The target was a putative endonuclease from Bacteroidota.

Target sequence: MWAFLIFSTFSMKEFYVYAIKSLERNYIYVGMTDNPERRFDEHNSGKGKATKPYAPFRMIFLEKVGPREAARKREKYLKSGVGKEFLRNLI

Starting antibody Fv, with heavy chain (HC) and light chain (LC) each numbered sequentially: VH: QVQLVQSGAEVKKPGASVKVSCKASGYNPLAYTIVWVRQAPGQGLEWMGDLDPDTGDTFYSENFKGRVTMTRDTSTSTVYMELSSLRSEDTAVYYCARGQRFTGEIGHWGQGTLVTVSS VL: DIQMTQSPSSLSASVGDRVTITCQASQDIGILLSWYQQKPGKAPKLLIYYVKYLADGVPSRFSGSGSGQDYTLTISSLQPEDFATYYCLQSRRLPRTFGQGTKLEIK

Computed backbone of the complex, before any changes:
Amino acid sequence: MWAFLIFSTFSMKEFYVYAIKSLERNYIYVGMTDNPERRFDEHNSGKGKATKPYAPFRMIFLEKVGPREAARKREKYLKSGVGKEFLRNLI
Amino acid sequence: QVQLVQSGAEVKKPGASVKVSCKASGYNPLAYTIVWVRQAPGQGLEWMGDLDPDTGDTFYSENFKGRVTMTRDTSTSTVYMELSSLRSEDTAVYYCARGQRFTGEIGHWGQGTLVTVSS
Amino acid sequence: DIQMTQSPSSLSASVGDRVTITCQASQDIGILLSWYQQKPGKAPKLLIYYVKYLADGVPSRFSGSGSGQDYTLTISSLQPEDFATYYCLQSRRLPRTFGQGTKLEIK
């Protein structure tokens, strides 16, 4: 029974969806994470594989979503053309 | 249209408390922090503290230790700064402002709230 | 705590002059330095962040430079609207600390 409780607690990690804007280029990256500060630091230190050429960044959007699957769905929306246009209008 | 609209000027006696409100609109509040900064007449800028509007976590300047409390009401997009045990040297303009999360630059400022403490 | 020392505390200059204001940190603050302009009776306005990046709407006559502990704000050709008080801010460590300010006056 404690295994179900531990697994249930483990699966209830809170996920965020975020967007970061390059300071050097016209580029917005969308991602999801359970630790926005750590992930932002990774992007800004050039440890983000896809984002390394575009560092440094500012965070322009952060949303607590909750479950991983809900965050993935939200991430997909923000990566879409409509989602990117929404993000572009935040800056 | 980022907006930070503060409550109006206050006149207080020593020993009282003041609570300044700051209503935030026109942006995603989770991407930013709220920063409180004050400025006494003819003086420089003094950082009072940061509020994380997502978690409600706060970081206060030691200069105000025990006298400042920052809170938020997510349903109205409003944050509050309360300063207790007021002294005449607390006479200042109090600003709320939008801070960039993680890096801290302060991009948008409220209009300021004058708090006058006099006997 | 990190102390931020601005120089000069005040200066007088003429329209068209090149003006330089410095900010020295008591410890390494990296790129987490920003510059603010404040006019009497108004809230401060962000000019520069990450040492050198202009905030939206800030004219290109403003520039920033520096690293480690020594930072500079430059106005390449002073305009009438630039007479104000200027502040640096470090955000590398809590508590955040402002410089004491530099009052720029018209000669």

Nothing was tested at the bench, so every structure and every effect on binding here is a model's prediction.

In our computational screen, Y to R at HC position 32 with Y to F at LC position 50 was predicted to weaken binding greatly. HC Y32 had only grazed target M59, whereas LC Y50 had packed on target L23 and P56 and hydrogen-bonded to the F57 backbone. Phenylalanine lacks tyrosine's hydroxyl, but no reliable pose emerged to show which edit mattered. The starting design remained the current lead.

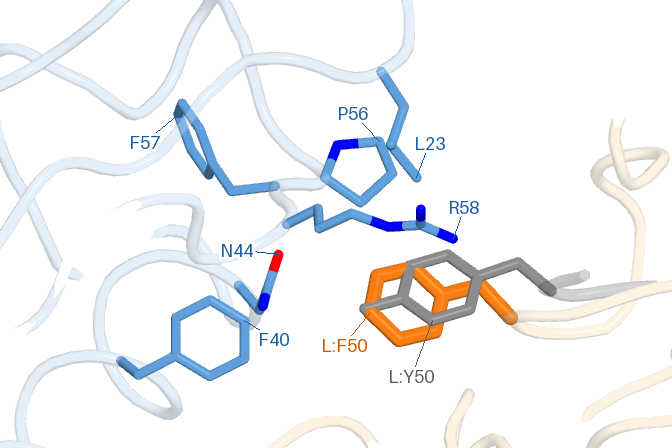
Y to F at LC position 50 near target L23, P56 and F57, with the old side chain gray, the new one orange and target residues blue. Here and below, any dashes link polar atoms that lie close in one sampled model; the discussion ignores those that don't recur across predictions.

For A to W at HC position 31 with Y to V at LC position 50, predicted binding went down. HC A31 had rested against target F61. Tryptophan needs far more room, and valine gives up both the ring and the hydroxyl of LC Y50, but the model could not place this variant with confidence.

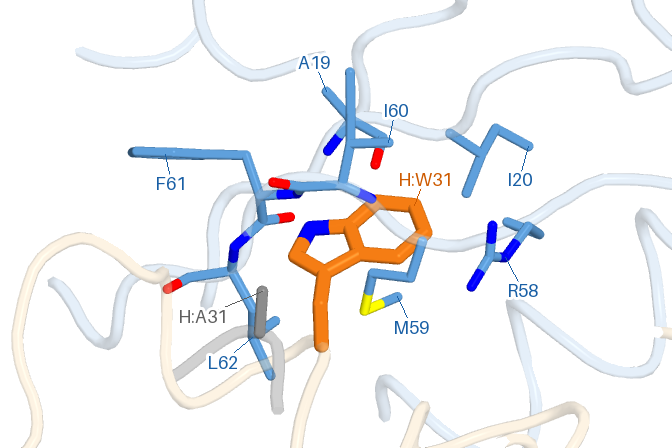
A to W at HC position 31, overlaid on the earlier pose near target M59, I60 and F61.

Relative to the current lead, modelled binding deteriorated with A to Y at HC position 31 and F to Y at HC position 102. HC F102, in CDR-H3, had packed among target P36, E37, F40 and M59. A hydroxyl might be unwelcome on that largely nonpolar patch, or position 31 might have been crowded. The pose was too uncertain to tell.

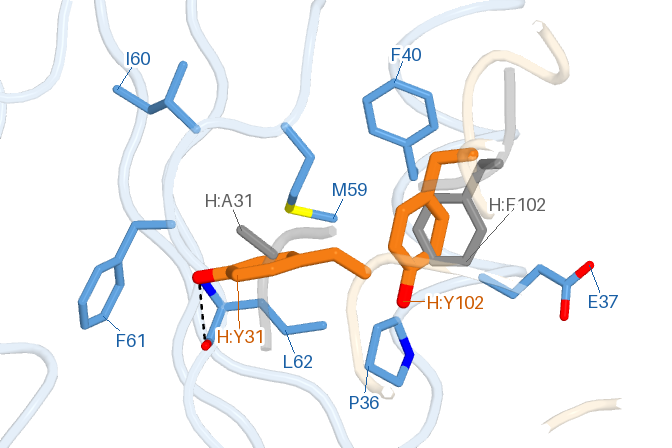
Tyrosines at HC positions 31 and 102, with target P36, F40, M59 and F61.

The screen predicted much weaker binding for R to Y at HC position 101 with E to L at HC position 105. HC R101 had barely reached target L62, while HC E105 had formed a salt bridge with target R58. The edits removed two charges from CDR-H3 and left no dependable pose.

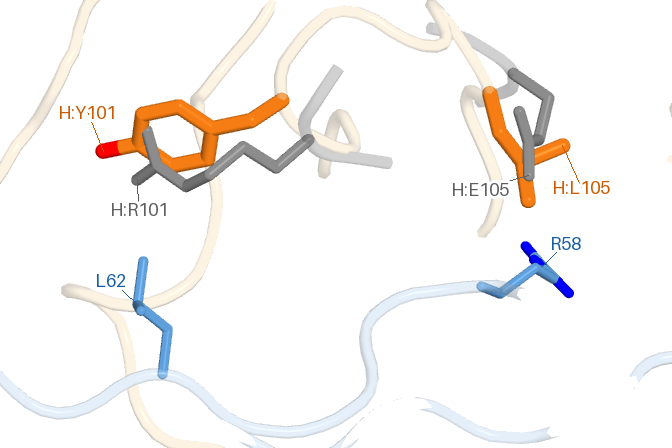
R to Y at HC position 101 and E to L at 105, overlaid on the earlier pose with target R58 and L62.

With L to G at HC position 30, predicted binding went up, and this design became the current lead. The CDR-H1 leucine had only brushed target L62, E63 and K64, and glycine kept a faint touch on L62. The pose shifted, and HC A31 gained packing on target M59. Removing a side chain that was doing little may have let the loop settle differently.

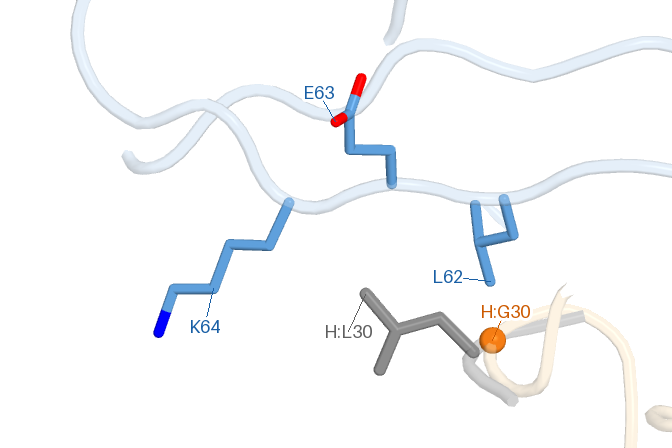
L to G at HC position 30, beside target L62, E63 and K64.

Against that lead, computed binding deteriorated sharply with Y to R at LC position 50. There was no trustworthy pose, but this edit stood alone. It suggested that a flexible cation, close to the target's own R58, was a poor replacement for a ring lying on target L23 and P56.

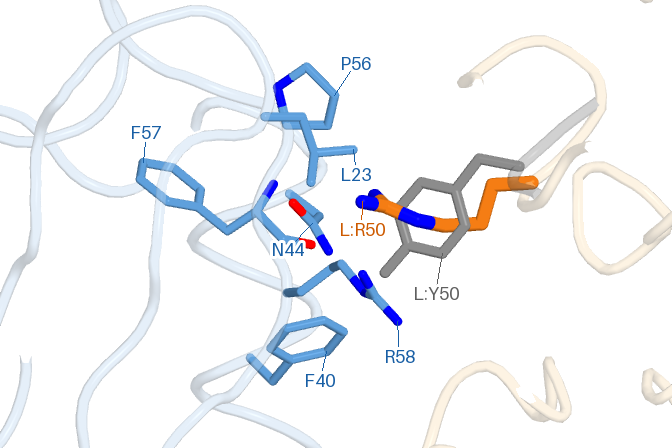
Y to R at LC position 50, overlaid on the earlier pose near target L23, P56 and R58.

In the screen, N to F at HC position 28 with E to Y at HC position 105 was predicted to leave binding about unchanged. HC N28 had packed on target F61 and L90 and hydrogen-bonded to the L62 backbone; phenylalanine kept only L90. HC Y105 scarcely touched target R58, so the salt bridge was gone. In the shifted pose, LC Y49 also lost target R58, while HC F102 gained target L62, perhaps offsetting the losses. Neither edit was kept.

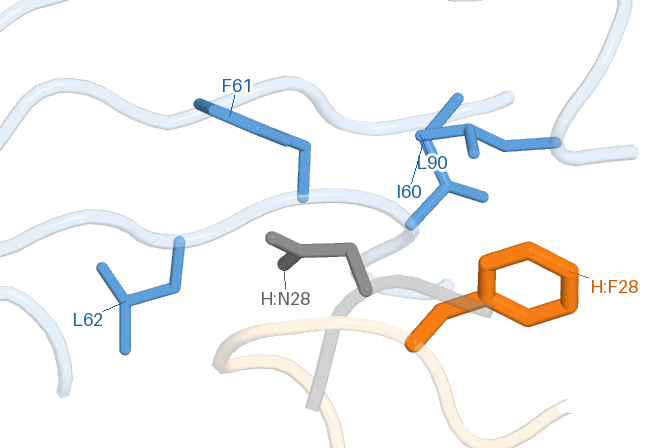
N to F at HC position 28, near target F61, L62 and L90.

When N to F at HC position 28 was paired with Y to F at LC position 50, predicted binding went down. HC F28 again held only target L90. LC F50 still packed on target L23 and P56 but lost the bond to the F57 backbone. As the pose moved, LC Y53 lost target P56 and HC Q100 gained packing on target R58. Losing two hydrogen bonds to the target's backbone was a plausible cost.

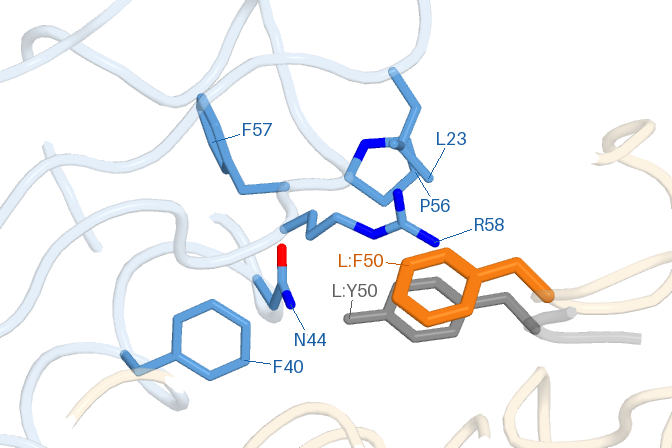
Y to F at LC position 50, near target L23, P56 and F57.

Modelled binding fell far below that of the current lead with F to K at HC position 102 and E to Q at HC position 105. No convincing pose was found. Since the salt bridge to target R58 had been lost before at little apparent cost, suspicion fell on the lysine, which replaced the ring against target P36, F40 and M59 with a charge.

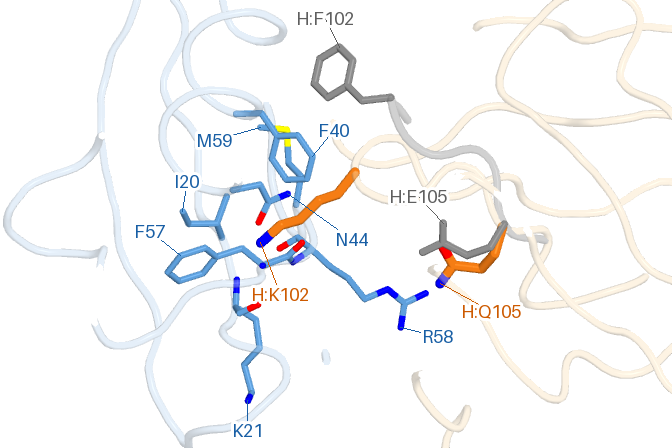
F to K at HC position 102 and E to Q at 105, overlaid on the earlier pose near target F40, R58 and M59.

The screen predicted essentially unchanged binding for E to D at HC position 105 with V to R at LC position 51. The shorter acid still paired with target R58, and HC Q100 gained packing on that arginine. LC position 51 made no steady contact with either side chain. The current lead stayed as it was.

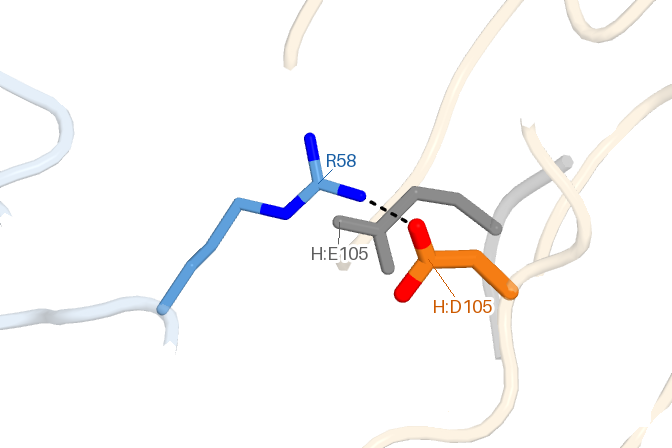
E to D at HC position 105, with target R58.

For N to Q at HC position 28 with A to W at HC position 31, predicted binding dropped. Glutamine lost the asparagine's contacts, and tryptophan packed on the same target residues as alanine had: M59, I60 and F61. The pose shifted, bringing gains that included a salt bridge from HC R101 to target E37 and a hydrogen bond from LC Y50 to target N44. However, HC Q100 lost its bond to the target M59 backbone, and both HC E105 and LC Y49 let go of target R58. The extra bulk may have displaced CDR-H3.

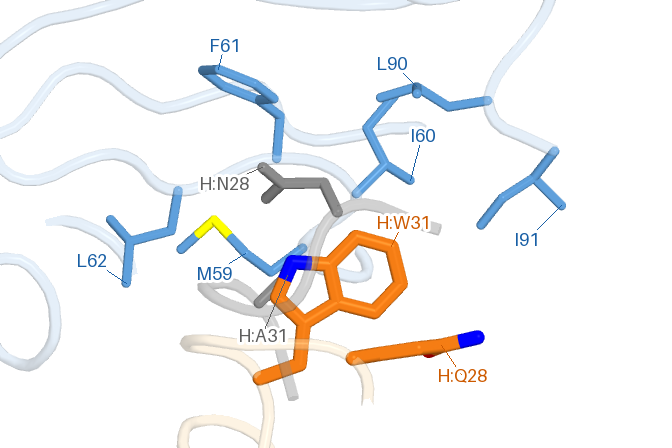
N to Q at HC position 28 and A to W at 31, near target M59, F61 and L62.

Relative to the current lead, computed binding improved with Q to H at HC position 100 and Y to L at LC position 49, and both were carried forward. Histidine kept the hydrogen bond to the target M59 backbone and added packing on R58 and M59, as a flat, polar ring can. The smaller LC L49 largely withdrew from target L23 and R58. HC A31 lost target I60 and F61, but HC D50, D52 and D57 in CDR-H2 gained target F7. The benefit could not be assigned to one edit.

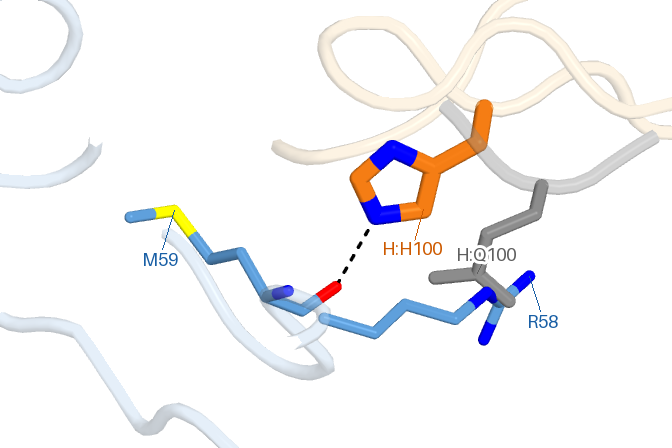
Q to H at HC position 100, with target R58 and M59.

In our screen, A to V at HC position 31 with V to T at LC position 51 was predicted to strengthen binding, giving a new lead. Where alanine had touched only target M59, valine covered M59 through L62. A compact branched side chain seemed to suit this nonpolar strand, although LC T51, which made no steady contact, could have acted indirectly. HC R101 gained target I6, LC L32 gained target W2, and LC Y50 bonded to the target F57 backbone again. HC N28 lost its backbone bond, and HC T33 and D50 lost target F7.

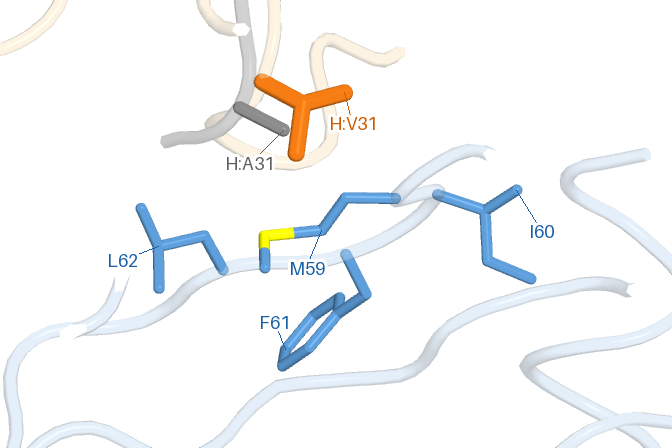
A to V at HC position 31, along target M59 to L62.

With H to I at HC position 100 and F to I at HC position 102, predicted binding went down steeply, and the pose became unreliable. Isoleucine's side chain could not supply the histidine's hydrogen bond to the target M59 backbone. It also offered less surface than HC F102, which by then spanned target F4, P36, E37, F40, M59 and L62.

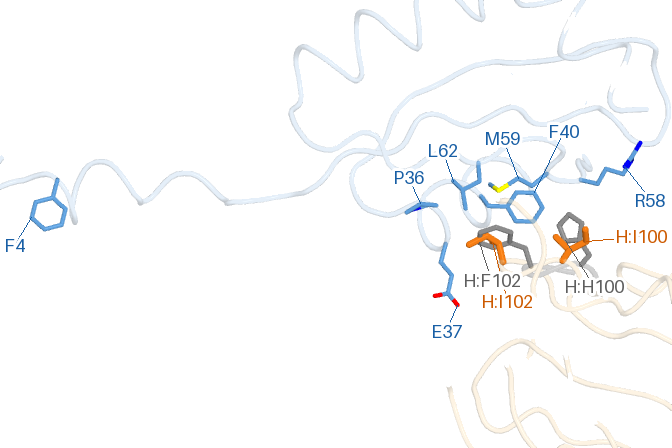
Isoleucines at HC positions 100 and 102, near target F4, F40, R58 and M59.

Compared with the current lead, modelled binding deteriorated severely with R to G at HC position 101 and R to H at LC position 92. HC R101 had packed on target I6 and made a backbone-to-backbone hydrogen bond with target L5, while LC R92 had only skimmed target M1 to A3. Glycine may have loosened CDR-H3 as well as removing packing, though no firm pose supported that reading.

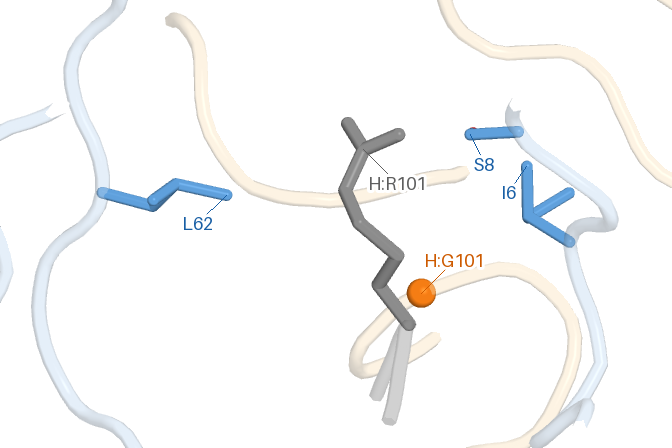
R to G at HC position 101, overlaid on the earlier pose near target I6, S8 and L62.

The screen predicted stronger binding for G to L at HC position 30 with L to Q at LC position 32, and both joined the current lead. The restored leucine now packed on target L62 and E63, which it had originally only brushed, so its value probably depended on the surrounding pose. LC Q32 traded packing on target W2 for a hydrogen bond to its backbone. HC N28, T33 and D50 recovered their lost contacts, while HC V31 lost target I60, HC R101 lost target I6, and LC Y50 lost its bond to target F57.

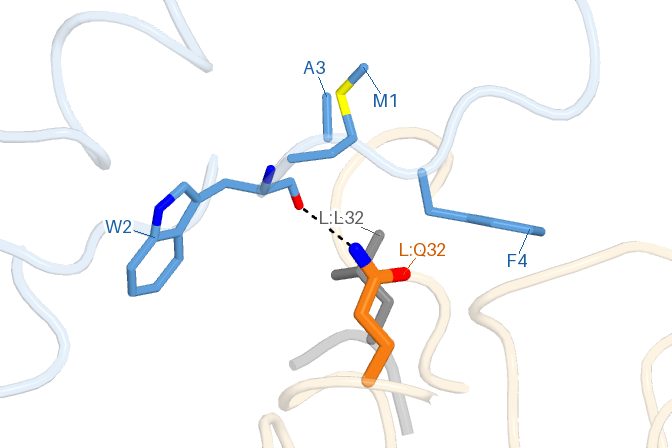
L to Q at LC position 32, beside target M1 to F4.

For T to V at HC position 33 with D to E at HC position 54, predicted binding rose, and both edits were kept. Valine packed on target F7 as threonine had, with a methyl in place of the hydroxyl, plausibly a better match for an aromatic ring. HC D54 had no steady contact in the preceding lead, but the longer glutamate reached target T9. HC R101 also gained packing on that threonine.

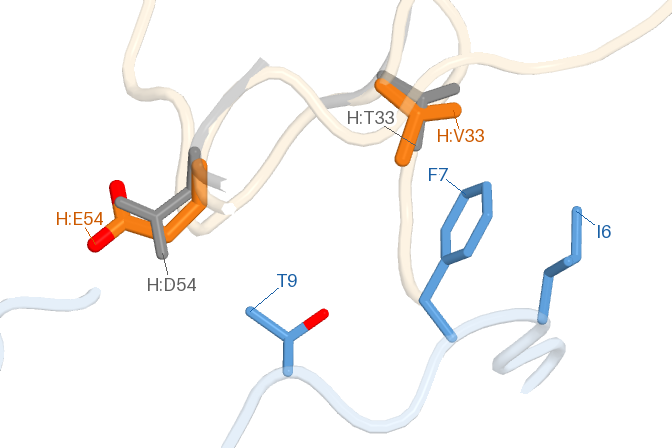
T to V at HC position 33 and D to E at 54, near target I6, F7 and T9.

Relative to the current lead, computed binding was about the same with S to N at LC position 91. Both small polar side chains, in CDR-L3, packed on target F4, and the amide added no new contact. Serine was retained.

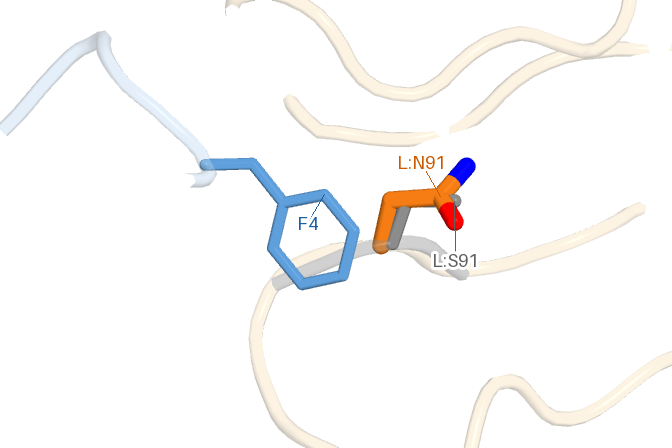
S to N at LC position 91, with target F4.

The best design overall was therefore the one that introduced HC V33 and E54. It also carried HC V31 and H100 and LC Q32, L49 and T51, with HC position 30 back at leucine. Its modelled interface was confident, and it was predicted to bind far better than the start.

Final design: VH: QVQLVQSGAEVKKPGASVKVSCKASGYNPLVYVIVWVRQAPGQGLEWMGDLDPETGDTFYSENFKGRVTMTRDTSTSTVYMELSSLRSEDTAVYYCARGHRFTGEIGHWGQGTLVTVSS VL: DIQMTQSPSSLSASVGDRVTITCQASQDIGIQLSWYQQKPGKAPKLLILYTKYLADGVPSRFSGSGSGQDYTLTISSLQPEDFATYYCLQSRRLPRTFGQGTKLEIK

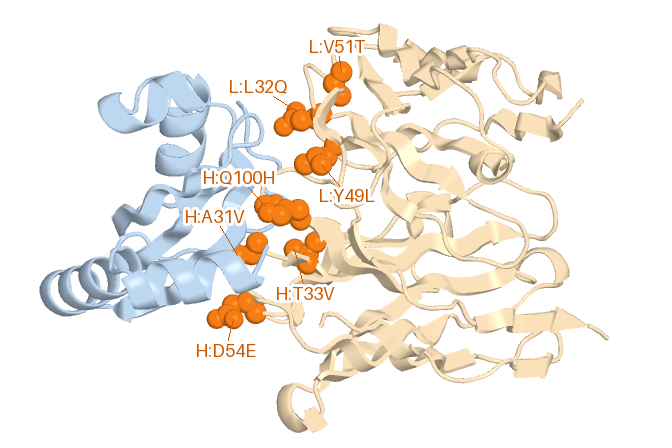
The final complex, with the target pale blue, the binder pale orange and side chains that differ from the start as orange spheres.

The predictions favored a binder that gripped both the target's F57 to E63 strand and its N-terminal loop. At the center, they favored phenylalanine at HC 102 against target L5, F10, P36, F40, M59 and L62. Along the strand, they favored histidine at HC 100 and asparagine at HC 28 for backbone hydrogen bonds, and a compact nonpolar side chain at HC 31. An acid at HC 105 suited target R58 but appeared replaceable. On the N-terminal loop, the preferred design had arginine at HC 101 and glutamate at HC 54 against target T9, valine at HC 33 against F7, and glutamine at LC 32 bonding to the W2 backbone. Tyrosines at LC 50 and 53 covered target L23.

The clearest thing to avoid was arginine at LC 50. Designs with large aromatics at HC 31, or with any tested replacement at HC 101, HC 102 or LC 50, were all predicted to bind less well, though nearly all of that evidence came from paired edits.